Biochemist: The target is a bacterial protein containing a DUF4240 domain, and the binder is an antibody Fv.

Target sequence: MDEATFWYLLAQAIELTEEKLEQKQVAEFQDLELANLKKLLSKLGEDELVGFQEIVDYLMDQAYTWPLWGAGYLIRGGLSDDEFTYFRAGLIMRGKEVYEGALSEPDSLADVPEILPCEDFLYLACETYEERSGDGAIYERYRETINLEPAGEPFDEDDETHLRETYPRLWDLYSQE

Starting Fv: VH: EVQLVESGGGLVQPGGSLRLSCAASGFKIKRYDIHWVRQAPGKGLEWVASISSLNKRTSYADSVKGRFTISADTSKNTAYLQMNSLRAEDTAVYYCARRYDKFFGYWGQGTLVTVSS VL: DIQMTQSPSSLSASVGDRVTITCRASQSISIFLAWYQQKPGKAPKLLIYSASRLLSGVPSRFSGSRSGTDFTLTISSLQPEDFATYYCQQNVNGPFTFGQGTKVEIK

The predicted pose of the binder on its target:
């Protein structure tokens, strides 16, 4: 599966969800989007499911950056490393344009409804594979490593001047006076 | 380089107290969950306690609840395990670890606690 | 609490052998199983997370797999530096329970 096909599947899940819900209904939208995506994945072959999971892992690693963590920190009112993992999953669920915009300019997340964590997204393709095949062979078909440290320059949550200057729109929306 | 260094282990009598330290370097502990895991001589690994410095949440294994207290001093970049009312079964090497998502990626070298009369 | 049953408790093998270690969870833990290597007098070292994913810098002769609640660590060609005790660990909920360990000895 190539990345264009991956994003096309995400866009289809979003469109199906928009038939019933508005994106401002963030939690309900995300739950239904996840269910719709699972239905789309259930139609894929085993090789395509492996490919889908590989792209999820790649996008998760590309989003493991200090600048994005700082934005997530402001949006969520604090964000540990584990919470940042699930935040990045929720970000991917928002589609290609939101994802790429956030990586290049994290303050752009001021233009979309609050990003919520979505841990279940990380396991969706593997779970779909296992339900259909009855075995765990997908876990032997790919080997990926992770970075334990984010890329880029660390932020300091105690440096309010830096946070306000780096994320002016998110600061105005999510910070408390 | 990420490092965790435990200290404060030693010999103590039953009913006594010790305070273990986990000094972190290469990262700020306020951004991560810190865990204590112990290993009795010749035995397997047992999770003991955790702290999230960001939200101040703590958690304990039933075997130590009410006797052990985990804490952190972010200005010293150090986590602590206060162990009170120690018992012979608390004899172990105590490790601190940094949890990353669903695993413990960084571990200290361990410090030995011996509870014996 | 989730119980992790690890087998065998020990094994002997020669350099170059394929070694397989298994771990069974008492209930579903999804993919949230880690494998650790521990040498005498040392802290555990992470090898594999999420059932099958190698940590960066871990030799490719190590692999992990899952079938339901049964998990497997495989060493495809045992090396002298691989004799150690291996532990599985579930990472779904605290207490984050470990298997009892498997000691791998070289003949």
């Amino acid at each position: 599966m190539d990345e264009a096909t991956f994003w096309y599947l995400l866009a289809q899940a979003i469109e199906l969800t928009e038939e019933k819900l508005e994106q401002k209904q963030v939690a309900e939208f995300q739950d239904l989007e996840l269910a719709n995506l699972k239905k789309l994945l259930s139609k894929l072959g085993e090789d395509e499911l492996v490919g889908f999971q590989e792209i999820v892992d790649y996008l998760m690693d590309q989003a493991y950056t200090w600048p994005l963590w700082g934005a997530g920190y402001l949006i969520r009112g604090g964000l540990s490393d584990d919470e940042f993992t699930y935040f990045r999953a929720g970000l991917i669920m928002r589609g290609k344009e939101v994802y790429e915009g956030a990586l290049s300019e994290p303050d752009s997340l001021a233009d979309v409804p609050e990003i919520l964590p979505c841990e279940d997204f990380l396991y969706l393709a593997c779970e779909t594979y296992e339900e259909r095949s009855g075995d765990g062979a997908i876990y032997e078909r790919y080997r990926e490593t992770i970075n334990l440290e984010p890329a880029g320059e660390p932020f300091d949550e105690d440096d309010e001047t830096h946070l306000r200057e780096t994320y002016p729109r998110l600061w105005d929306l999510y910070s408390q006076e | 380089e990420v490092q965790l260094v435990e200290s404060g282990g030693g010999l103590v009598q039953p009913g006594g107290s010790l305070r273990l330290s986990c000094a972190a370097s290469g990262f700020k502990i306020k951004r991560y969950d810190i865990h204590w895991v112990r290993q009795a001589p010749g035995k397997g690994l047992e999770w003991v306690a955790s702290i999230s410095s960001l939200n101040k949440r703590t958690s304990y294994a039933d075997s130590v609840k009410g006797r052990f207290t985990i804490s952190a001093d972010t200005s010293k970049n150090t986590a602590y395990l206060q162990m009170n009312s120690l018992r012979a079964e608390d004899t172990a090497v105590y490790y601190c670890a940094r949890r990353y998502d669903k695993f413990f990626g960084y571990w200290g070298q361990g410090t030995l606690v011996t509870v014996s009369s | 609490d989730i119980q992790m049953t690890q087998s065998p408790s020990s094994l002997s093998a020669s350099v170059g052998d394929r070694v397989t270690i298994t771990c069974r969870a008492s209930q579903s833990i999804s993919i949230f199983l880690a494998w650790y290597q521990q040498k005498p007098g040392k802290a555990p070292k992470l090898l594999i997370y999420s059932a099958s994913r190698l940590l960066s810098g871990v030799p490719s002769r190590f692999s992990g797999s899952r079938s339901g609640t049964d998990f497997t660590l495989t060493i495809s060609s045992l090396q002298p530096e691989d004799f150690a005790t291996y532990y599985c660990q579930q990472n779904v909920n605290g207490p984050f329970t470990f298997g009892q360990g498997t000691k791998v000895e070289i003949k």

Where does the antibody sit?

Structural biologist: On an acidic surface of helices and loops, including D81, D82 and E119, with hydrophobic patches around W69, Y139 and L148. Target residues have no prefix; H: and L: mark the antibody's heavy and light chains, each numbered sequentially. All structures and binding verdicts here are predictions, untested by experiment.

Biochemist: What does the first round, H:N55H/L:I31F, do?

Structural biologist: It makes binding far more likely, by the model. In CDR-H2, H:N55 has no stable partner, whereas histidine rests against E83 and hydrogen-bonds to it. In CDR-L1, phenylalanine keeps isoleucine's contact with Y139 and trades Y123 for C126. Either mutation could be responsible, and both enter the template, the best design so far.

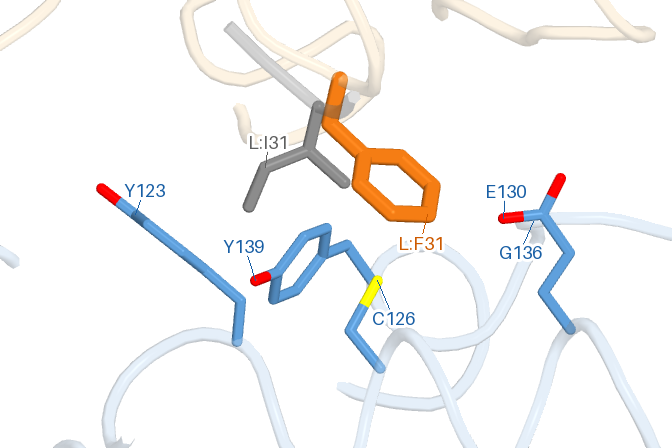
L:I31F near Y123, C126 and Y139, with the old side chain gray, the new one orange and target residues blue. These views use one predicted model apiece and draw its polar contacts as dashes; only those that persist from model to model count as bonds in the text.

Biochemist: What about H:L54Y/H:K102S?

Structural biologist: The pair is predicted to be very harmful. In the template, H:L54 of CDR-H2 lies along G78, L79 and S80, while H:K102 of CDR-H3 hydrogen-bonds to Y86 and forms a salt bridge with E119. The mutant cannot be placed reliably, so its contacts are unknown. The template stays.

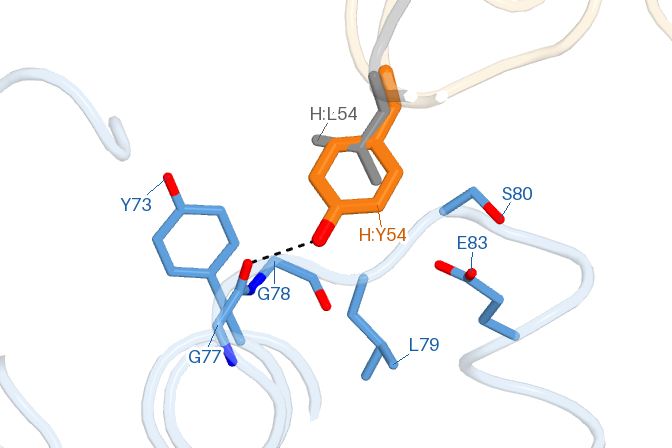
H:L54Y beside target residues G78, L79 and S80.

Biochemist: And H:L54Y alone?

Structural biologist: It is predicted to be harmless, but brings no gain and is not kept. Tyrosine contacts Y73, G78 and L79 and hydrogen-bonds to the L79 backbone. That suggests the previous damage comes from H:K102S, or from the combination.

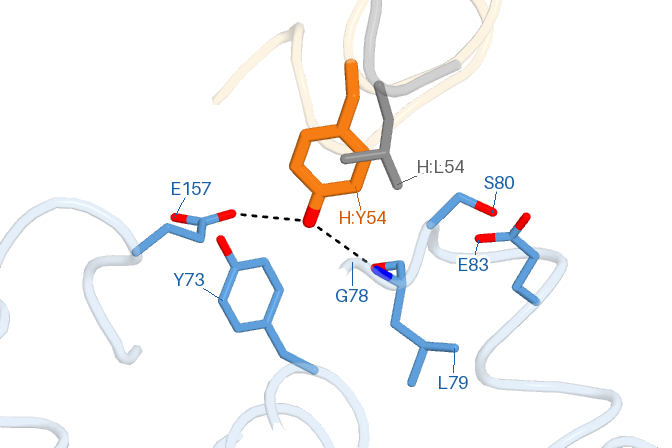
H:L54Y with target residues Y73, G78 and L79.

Biochemist: How does H:Y100G fare?

Structural biologist: By the model, this design is far less likely to bind. The CDR-H3 tyrosine nestles among Y64, D81, I146 and L148; glycine only grazes D81 and D82, and neighboring H:D101 loses its hold on Y86. Removing the ring probably leaves a gap and loosens the loop.

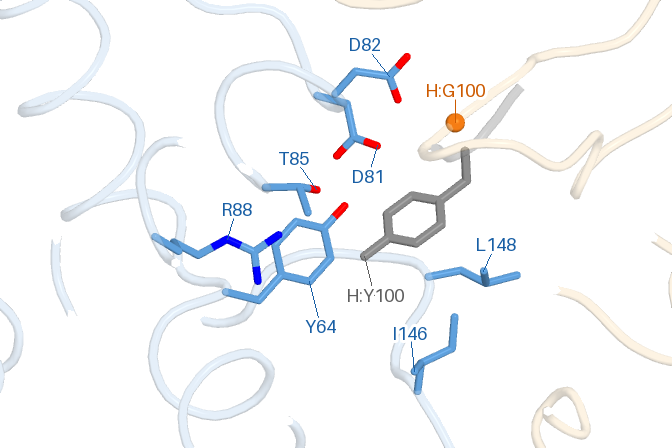
H:Y100G among target residues Y64, D81, I146 and L148.

Biochemist: What happens with H:L54N?

Structural biologist: Predicted harm is severe, and no trustworthy bound arrangement emerges. Since leucine and tyrosine both serve here, I infer that the G78 to S80 loop prefers a nonpolar surface to a small polar amide.

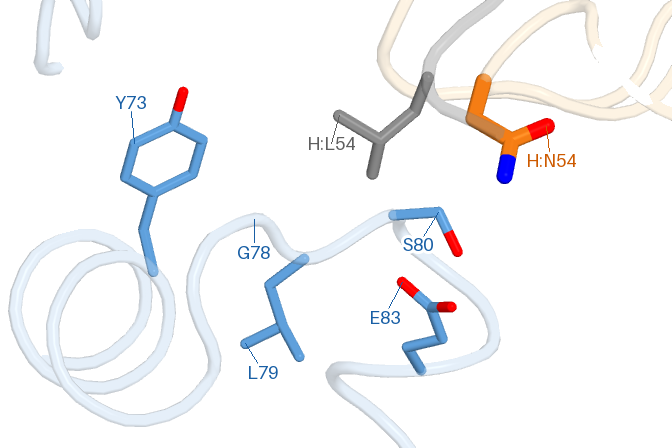
H:L54N alongside the target's G78, L79 and S80.

Biochemist: And H:K102R?

Structural biologist: The model makes it less likely to bind, so lysine stays. Arginine preserves the E119 salt bridge, but both this position and H:D101 lose their hydrogen bonds to Y86. The charge is the same, so the broader guanidinium group may fit less well in this template.

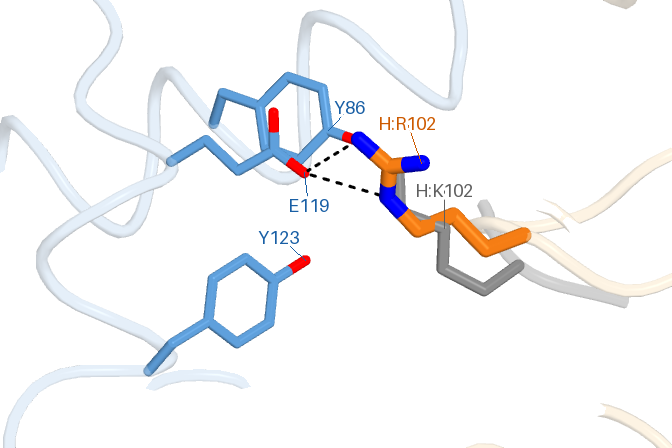
H:K102R near target residues Y86, E119 and Y123.

Biochemist: What does H:R31L do?

Structural biologist: It is predicted to be helpful and joins the template. This CDR-H1 arginine contacts W66, W69 and F155, hydrogen-bonds to the F155 backbone and pairs with E157. Leucine gives up F155 and E157, keeps both tryptophans and a backbone hydrogen bond with D81, and adds Y73, which H:L54 now reaches too. Hydrophobic packing in this aromatic patch seems worth more than the salt bridge.

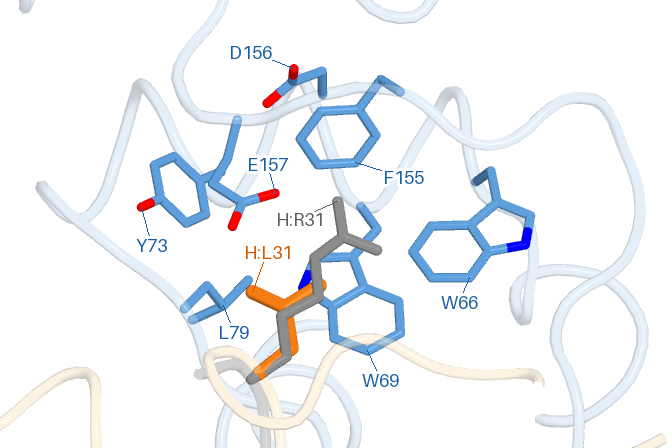
H:R31L with the target's W66, W69, Y73, F155 and E157.

Biochemist: On that template, how about H:K102R/L:S52A?

Structural biologist: Predicted binding is about unchanged, and neither is kept. Alanine in CDR-L2 settles against Y139, which serine only brushes. Arginine again pairs with E119, but this template's lysine already lacks the Y86 bond. There may be less to lose now, or alanine may offset a cost.

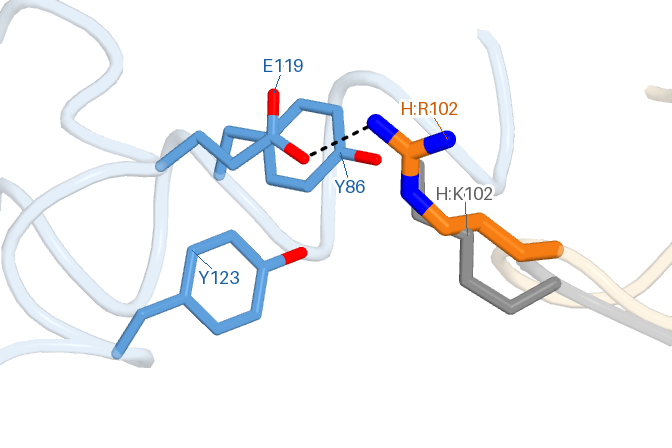
H:K102R beside the target's Y86, E119 and Y123.

Biochemist: What comes of H:L54I?

Structural biologist: It is neutral in the model, so leucine remains. Of leucine's partners, Y73, G78, L79 and S80, isoleucine retains only G78, while H:L31 picks up F155. Nonpolar character may matter more here than the exact contacts.

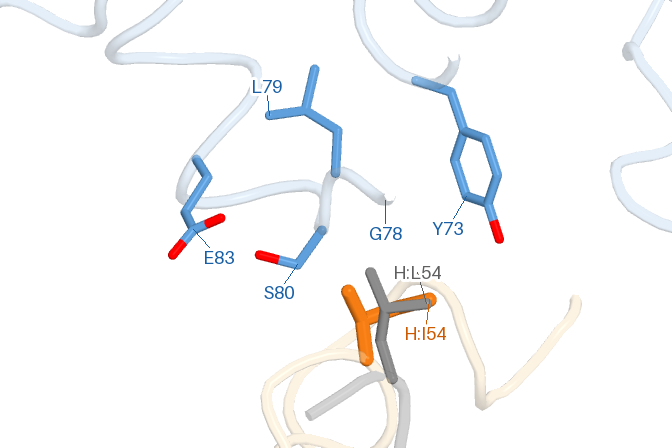
H:L54I near target residues Y73, G78, L79 and S80.

Biochemist: And H:Y100H?

Structural biologist: This design is more likely to bind, by the model, and becomes the template. Histidine still lies against Y64 and L148, lets go of I146, and hydrogen-bonds to D81 where tyrosine simply packs. A close approach between the negative charges of H:D101 and D82 also disappears. Taken with glycine's result, this suggests the site wants a ring, preferably one that can bond to D81.

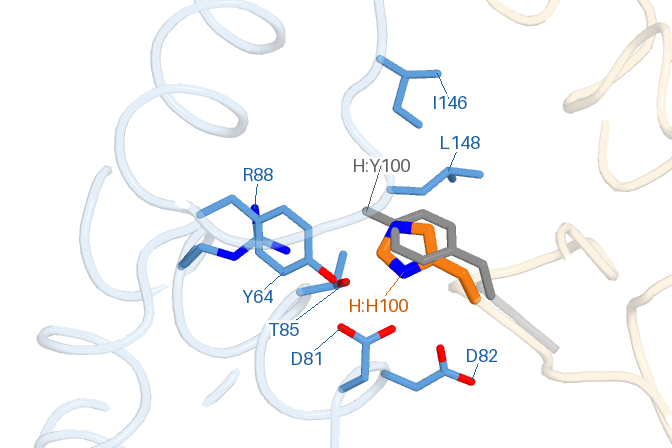
H:Y100H amid the target's Y64, D81, D82 and L148.

Biochemist: How does H:L31I compare?

Structural biologist: It is predicted to be harmful and is dropped. Isoleucine holds W66, W69 and the D81 backbone bond but misses Y73, as arginine does. Meanwhile H:H100 loses L148, and H:D101 sits close to acidic D81 and D82. Branching nearer the backbone probably suits this patch less well.

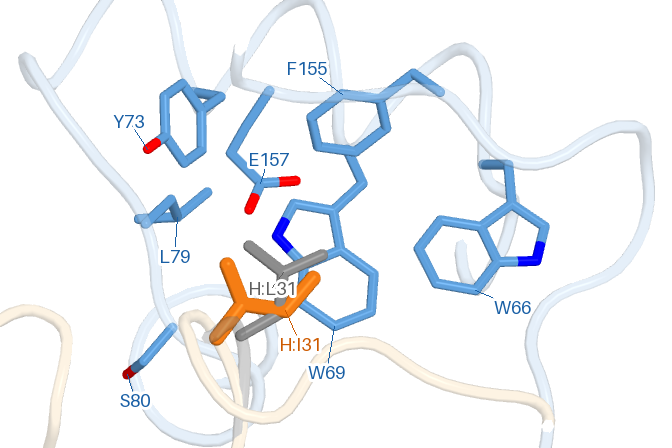
H:L31I beside target residues W66, W69 and Y73.

Biochemist: What about H:Y106L/L:R53S?

Structural biologist: Binding becomes less likely, by the model, so the template stands. H:Y106 in CDR-H3 leans on L148 and hydrogen-bonds to E149. L:R53 in CDR-L2 forms salt bridges with D57 and E144, touches Y139 and hydrogen-bonds to Y142. Neither shorter replacement keeps a lasting contact, and their shares of the harm cannot be separated.

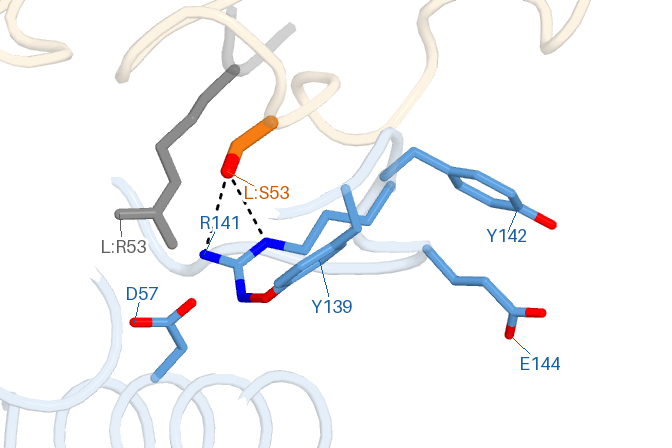
L:R53S with the target's D57, Y139, Y142 and E144.

Biochemist: And L:L33V/L:S52A?

Structural biologist: The prediction hardly moves, and the pair is not kept. Neither leucine nor valine at this CDR-L1 position engages the target steadily, while alanine exchanges serine's E140 contact for Y139, apparently an even trade.

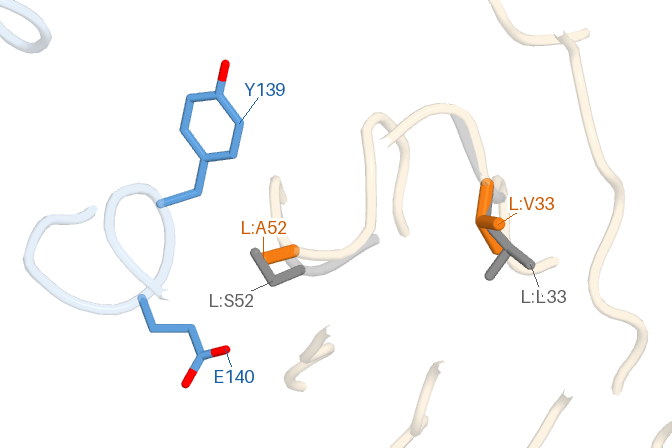
L:L33V/L:S52A with target residues Y139 and E140.

Biochemist: What does L:L54V do?

Structural biologist: The model finds it harmless but no better, so it is left out. Valine in CDR-L2 rests on R143, which leucine only skims along with E144. The closer contact brings no evident benefit.

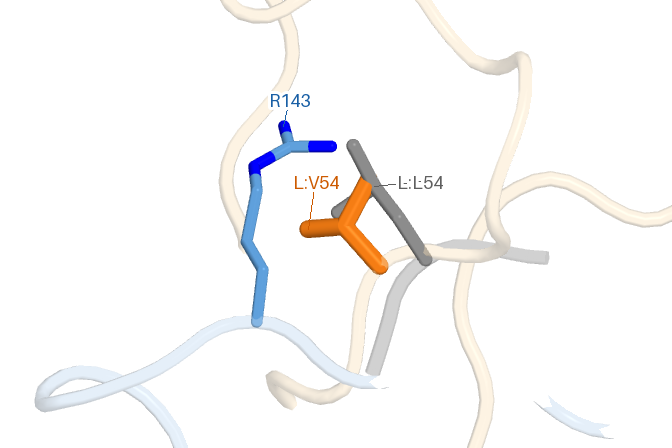
L:L54V next to the target's R143.

Biochemist: Which design is best overall?

Structural biologist: The one carrying H:R31L/H:N55H/H:Y100H/L:I31F. By the model, it is far more likely to bind than the starting antibody, and its interface is confidently predicted.

Its sequence: VH: EVQLVESGGGLVQPGGSLRLSCAASGFKIKLYDIHWVRQAPGKGLEWVASISSLHKRTSYADSVKGRFTISADTSKNTAYLQMNSLRAEDTAVYYCARRHDKFFGYWGQGTLVTVSS VL: DIQMTQSPSSLSASVGDRVTITCRASQSISFFLAWYQQKPGKAPKLLIYSASRLLSGVPSRFSGSRSGTDFTLTISSLQPEDFATYYCQQNVNGPFTFGQGTKVEIK

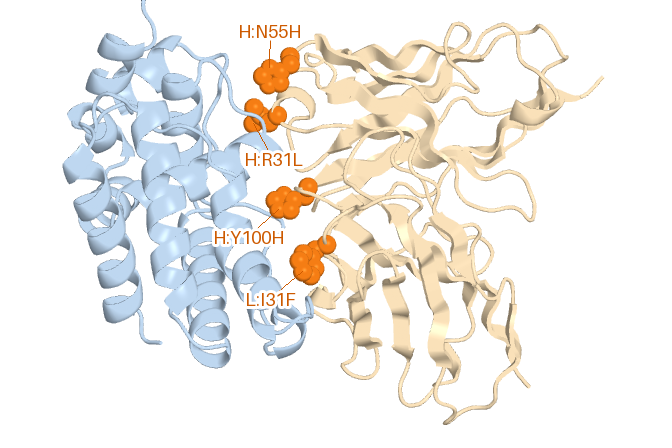
The whole final complex, with the target pale blue, the binder pale orange and side chains that differ from the start as orange spheres.

Biochemist: So what does this target want from a binder?

Structural biologist: The predictions favor leucine at H:31 against W66, W69 and Y73, histidine at H:100 against Y64 and L148 with a bond to D81, and a sizable, mostly nonpolar side chain at H:54. They favor H:H55 by E83 and L:F31 by Y139 as a pair. Around these, they support keeping H:K102 opposite E119, and H:Y106 and L:R53 with their acidic partners, though those two are only assessed together.

They argue against glycine at H:100, asparagine at H:54, isoleucine at H:31, shortening H:106 and L:53 together, and probably serine at H:102, where even arginine offers no gain and can hurt. Acidic as this surface is, the preferred design meets its aromatic patch with hydrophobic packing and uses positive charge at the surrounding carboxylates.